The target is a 2Fe-2S ferredoxin-type domain-containing protein from Archelosauria.

Target sequence: MTVHFINRDGERLTATAKEGESLLEVVVNQNLGIDGFGACEGTLACSTCHLIFEEDVFQKLDTITDEELDMLDLAYGLTDTSRLGCQVCVKKAMDGLTVQVPVEVADMRRELEVENSKIKG

Starting minibinder sequence: PHYDRRELRDRIMAYLGRLYAGDPVFMEYHRRFVRTGNELYRYMAFMYFKDNDPNFLAEIREVRRQ

All structures and binding outcomes here are computational predictions, not measurements.

## Candidate 1: Tyr3Gln+Leu8Met

The predicted outcome of Tyr3Gln+Leu8Met is no real change in binding. The edits sit in the binder's opening loop and helix 1. Neither version docks reliably enough to compare contacts, and the starting design remains the baseline, the best design so far and the one each candidate is made from.

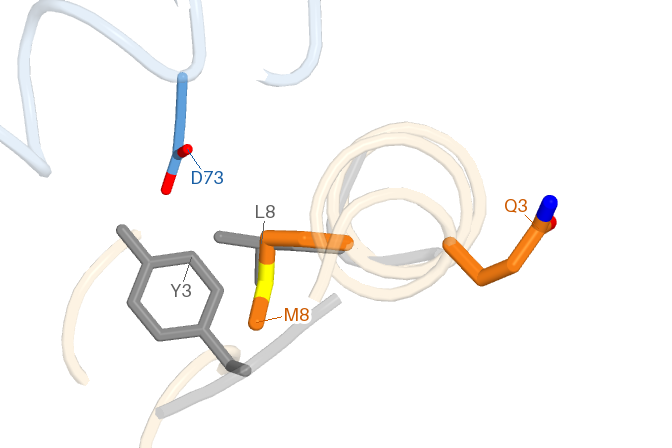
Tyr3Gln+Leu8Met near target Asp73, with the old binder overlaid on the new pose, old side chains gray, new ones orange and target residues blue. These views use one predicted model apiece and draw its polar contacts as dashes; the text goes by what most predictions agree on, which may be fewer bonds.

## Candidate 2: Arg61Glu

Arg61Glu is flagged for a predicted loss of affinity. It reverses a charge on helix 4, which may be unwelcome against an acidic target, but the placement is too uncertain to point to a contact.

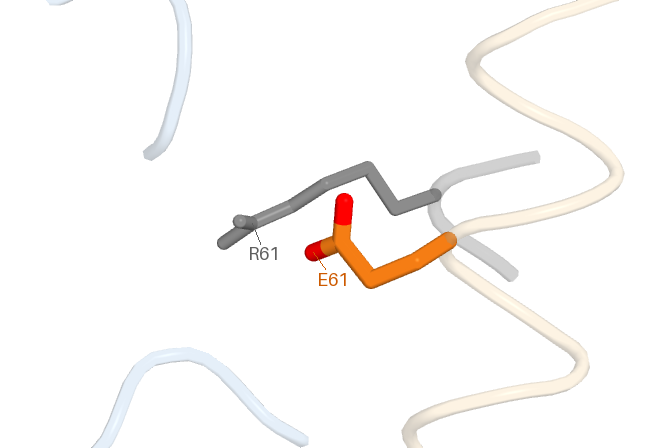
Arg61Glu, with the old binder overlaid on the new pose and no target residue near enough to draw.

## Candidate 3: Phe46Trp

Phe46Trp is a loss for modelled binding. It enlarges an aromatic side chain on helix 3, though without a dependable pose we cannot tell whether bulk is the problem.

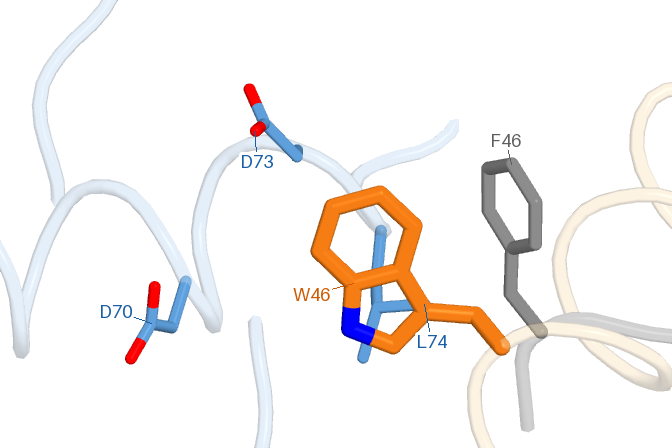
Phe46Trp with target Asp70, Asp73 and Leu74.

## Candidate 4: Ile60Phe+Arg64Trp

On evaluation, Ile60Phe+Arg64Trp hurts predicted binding. Helix 4 trades a branched aliphatic residue and a positive charge for large aromatics. The docking stays unresolved, and either edit could be responsible.

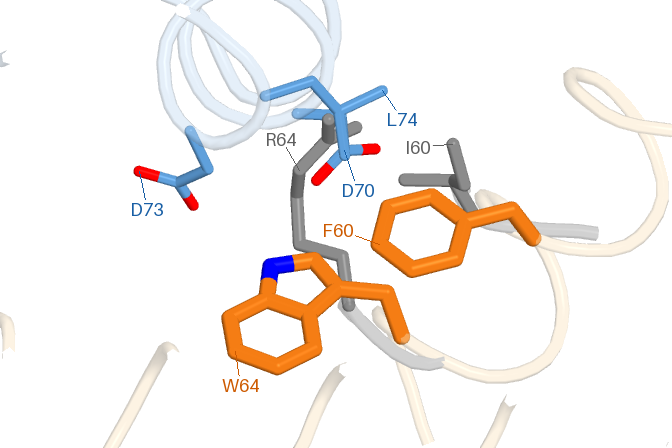
Ile60Phe+Arg64Trp near target Asp70, Asp73 and Leu74, with the old binder overlaid on the new pose.

## Candidate 5: Tyr3Ile+Leu40Ala

The prediction places Tyr3Ile+Leu40Ala below the baseline. The opening loop loses a phenol ring and helix 3 loses most of a hydrophobic side chain, but there are no trustworthy contacts to explain the drop.

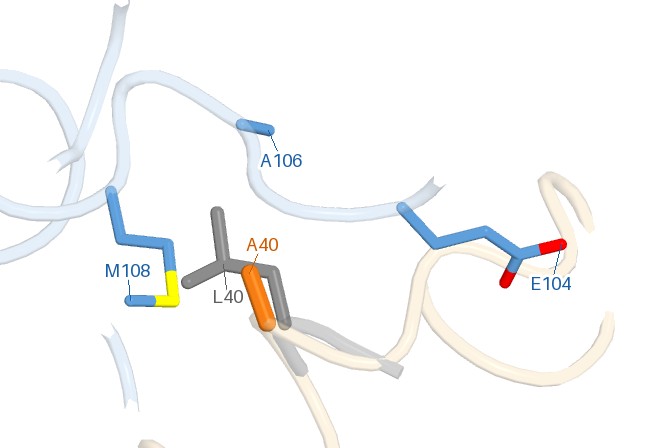
Leu40Ala near target Glu104, Ala106 and Met108, with the old binder overlaid on the new pose.

## Candidate 6: Lys50Met

The Lys50Met variant is expected to engage the target about as strongly as the baseline. It does take up a definite pose, with Met50 on helix 3 resting against target Met71. That is a reasonable nonpolar pairing, but it brings no clear advantage and is not kept.

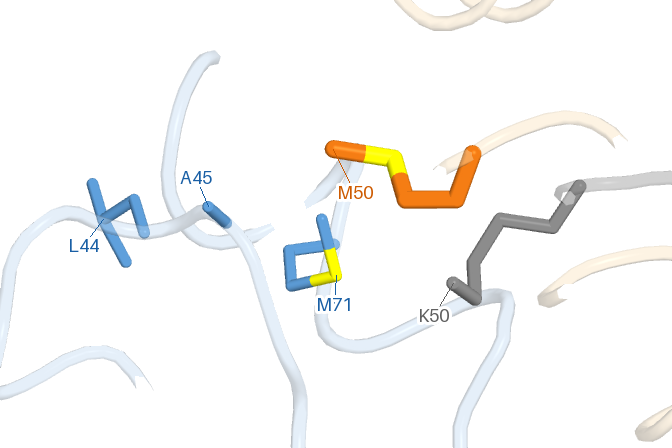
Lys50Met with target Leu44, Ala45 and Met71.

## Candidate 7: Leu57Arg

The outcome of Leu57Arg is a large gain in predicted binding. The leucine version has no settled placement, whereas Arg57 on helix 4 lies against target Asp70, forms a salt bridge with it, and hydrogen-bonds to the backbone of target Leu44 and Glu67. A guanidinium group can pair with a carboxylate while also donating to backbone carbonyls, which leucine cannot do, so it probably anchors the helix. This becomes the baseline.

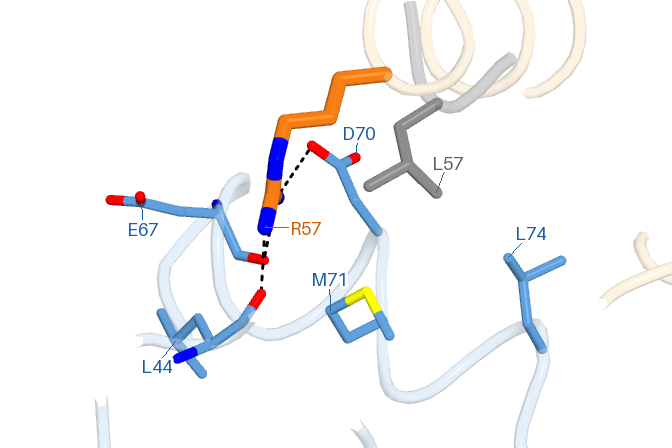
Leu57Arg with target Leu44, Glu67, Asp70, Met71 and Leu74.

## Candidate 8: Met44Ser

Met44Ser registers as making little difference to predicted affinity. Met44 on helix 3 leans on target Arg109, while the small serine finds no lasting partner. Binder Arg5 also loses its hydrogen bond to the backbone of target Ser82. Both contacts seem dispensable here, and the baseline stands.

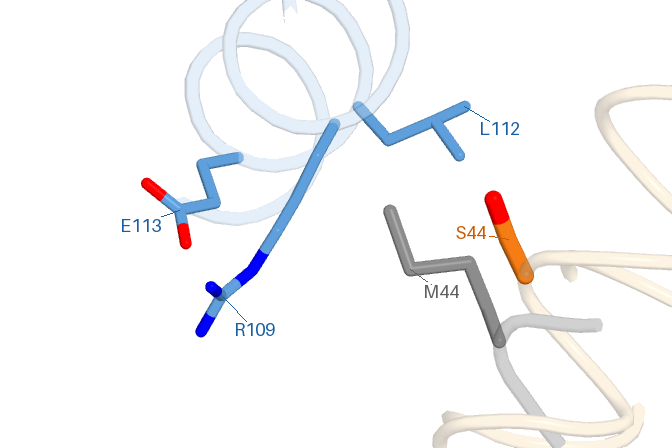
Met44Ser with target Arg109, Leu112 and Glu113.

## Candidate 9: Glu28Asp+Lys50Arg

Glu28Asp+Lys50Arg is a heavy loss for modelled binding. In the baseline, Glu28 on helix 2 has no persistent target contact, while binder Lys50 touches target Met71 and hydrogen-bonds to the backbone of target Ala45. Both edits preserve charge, yet the variant no longer docks convincingly. A poor fit of the bulkier arginine is plausible, but the edits are not separated.

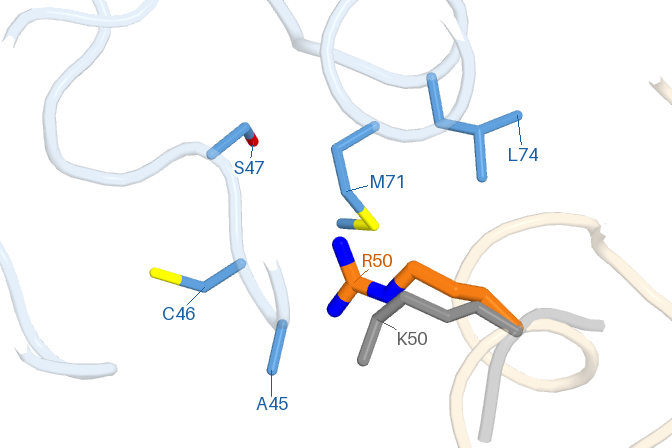
Lys50Arg near target Ala45, Cys46, Ser47, Met71 and Leu74, with the variant overlaid on the earlier pose.

## Candidate 10: Arg9Gln

When modelled, Arg9Gln hurts binding badly. Arg9 on helix 1 lies against target Asp73 and Leu78 and hydrogen-bonds to the backbone of target Ala75. Glutamine keeps all of this and adds a bond to the Asp73 backbone. Binder Arg5 also gains a salt bridge to target Asp73, and binder Lys50 gains packing with target Ala45. These contacts do not explain the loss.

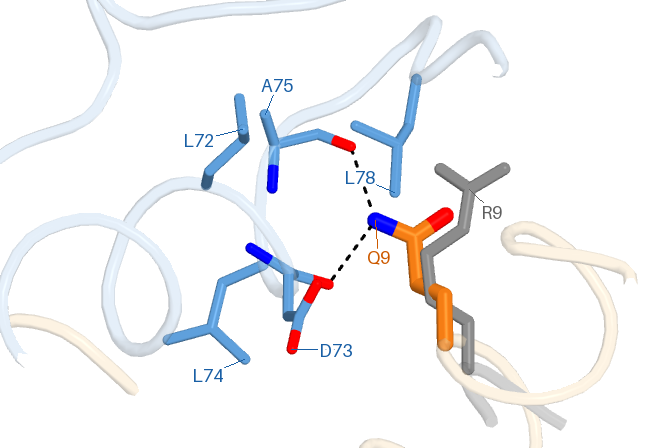
Arg9Gln with target Leu72, Asp73, Leu74, Ala75 and Leu78.

## Candidate 11: Phe46Tyr+Arg64Phe

The calculation puts Phe46Tyr+Arg64Phe far below the baseline. Beforehand, binder Phe46 sits against target Leu74, and binder Arg64 runs along target Leu69 and forms salt bridges with target Asp70 and Asp73. Afterwards the pose is uncertain. Removing that charge pairing is a likely cause, though a new hydroxyl beside a hydrophobic contact could also cost something.

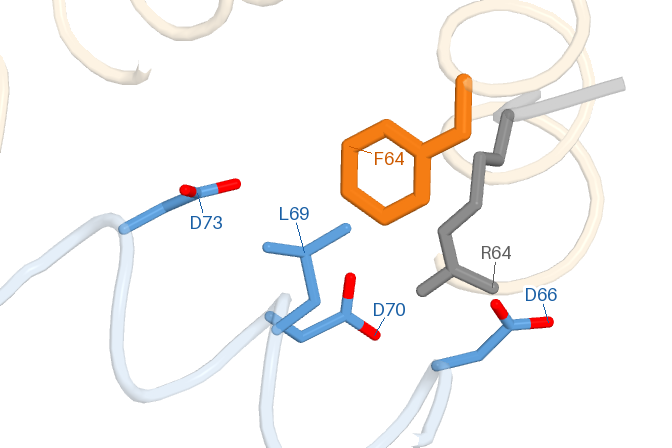
Arg64Phe with target Asp66, Leu69, Asp70 and Asp73.

## Candidate 12: Glu39Ile

The Glu39Ile variant is predicted to engage the target far less strongly than the baseline. Glu39 on helix 3 lies against target Tyr76, and with isoleucine no reliable complex emerges. The site may need a flexible side chain with a polar tip, which a beta-branched hydrocarbon cannot supply.

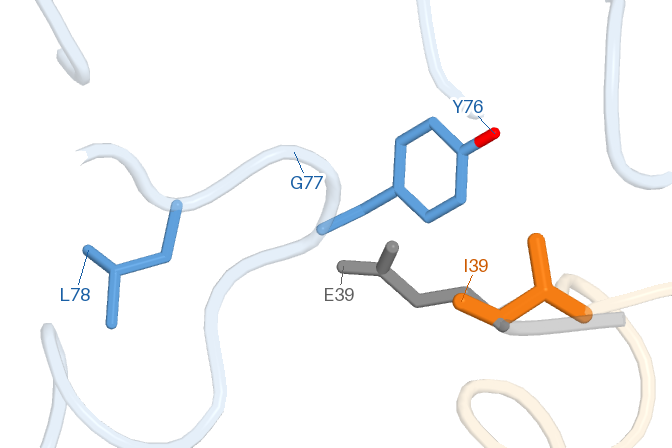
Glu39Ile near target Tyr76, Gly77 and Leu78, with the variant overlaid on the earlier pose.

## Candidate 13: Phe46Val+Arg61Lys

The computed outcome of Phe46Val+Arg61Lys is a large loss of binding. Valine still touches target Leu74, and lysine retains the packing and salt bridge with target Asp70. Elsewhere, binder Arg5 loses its backbone bond to target Ser82 and binder Arg9 its packing with target Asp73 and Leu78, while binder Arg42, Lys50 and Arg57 gain contacts. Thinner coverage of Leu74 or a loosened helix 1 might outweigh those gains, but neither edit can be singled out.

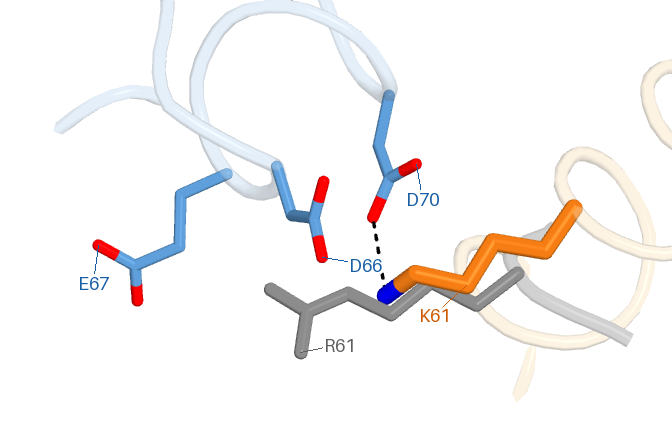
Arg61Lys with target Asp66, Glu67 and Asp70.

## Candidate 14: Phe56Trp+Ile60Leu

Phe56Trp+Ile60Leu is flagged for a predicted gain in affinity. On helix 4, Phe56 reaches only target Met71, whereas tryptophan spreads across target Asp70, Met71 and Leu74. Leu60 keeps the isoleucine's contacts with target Asp70 and Leu74. Binder Lys50 picks up target Leu74 but gives up its backbone bond to target Ala45, and binder Arg9 comes off target Asp73. The broader indole plausibly buries more surface, although the credit belongs to the pair. Both edits enter the baseline.

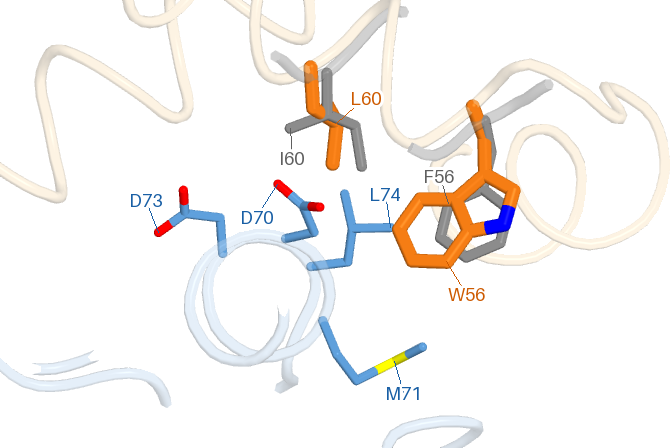
Phe56Trp+Ile60Leu with target Asp70, Met71, Asp73 and Leu74.

## Candidate 15: Trp56Lys

Trp56Lys is a severe loss for predicted binding. The indole's packing with target Asp70, Met71 and Leu74 disappears, and lysine holds no stable contact despite the acidic residues in this region. Binder Arg5 loses its backbone bonds to target Thr79 and Ser82, and binder Tyr43 leaves target Val105. New contacts from binder Arg5, Leu40 and Tyr41 apparently cannot compensate, which suggests that position 56 needs a broad nonpolar face more than a charge.

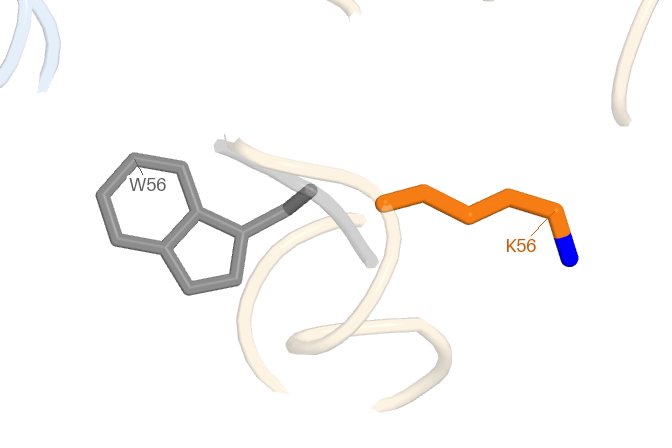
Trp56Lys, with the old binder overlaid on the new pose and no target residue near enough to draw.

## Candidate 16: Leu8Gln+Arg9Gln

On evaluation, Leu8Gln+Arg9Gln helps predicted binding. Position 8 on helix 1 only grazes target Asp73, before and after. Gln9 retains the arginine's packing with target Leu78 and adds hydrogen bonds to the backbone of target Asp73 and Ala75. That aspartate also gains a hydrogen bond from binder Tyr3 and packing from binder Ile12, while binder Glu39 bonds to the backbone of target Gly77.

Arg9Gln alone fares badly in candidate 10 with the same backbone bonds, so those bonds cannot be the whole explanation. The difference may come from Gln8, from the Trp56 and Leu60 now present, or from both. The pair is carried forward.

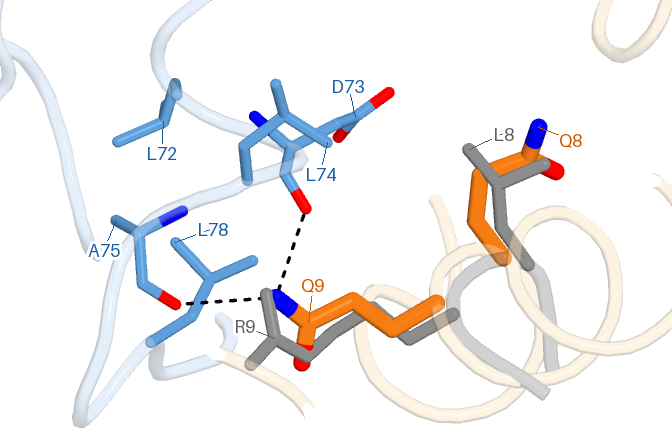
Leu8Gln+Arg9Gln with target Leu72, Asp73, Leu74, Ala75 and Leu78.

## The final design and what the target favors

The best design overall is candidate 16, which carries Leu8Gln+Arg9Gln+Phe56Trp+Leu57Arg+Ile60Leu. Its interface is confidently modelled, and its predicted binding is far better than that of the starting design.

Final sequence: PHYDRREQQDRIMAYLGRLYAGDPVFMEYHRRFVRTGNELYRYMAFMYFKDNDPNWRAELREVRRQ

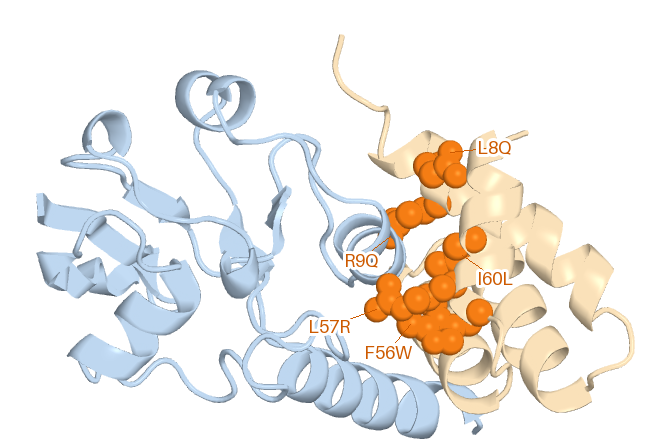
The final complex, with the target pale blue, the binder pale orange and the side chains that differ from the start as orange spheres.

The predictions favor arginines on helix 4 facing the target's acidic helix. Binder Arg57, Arg61 and Arg64 converge on target Asp70, with Arg64 also reaching target Asp73, and Arg57 has the clearest support as a lone edit. Alongside them, target Met71 and Leu74 call for nonpolar cover, supplied by an aromatic at binder position 56 together with Phe46, Met47, Leu60 and the stem of Lys50.

On helix 3, Glu39, Leu40 and Tyr43 gather around target Tyr76, and binder Leu40 and Tyr41 extend to target Leu112. Near the binder's N-terminus, Tyr3, Arg5 and Gln9 provide hydrogen bonds, though glutamine at 9 is favored only alongside the other final edits.

The predictions argue against lysine at 56 and isoleucine at 39 and, less directly, against replacing Phe46 or the helix 4 arginines. Even conservative edits deserve caution, since keeping a charge or a contact does not ensure that predicted binding holds.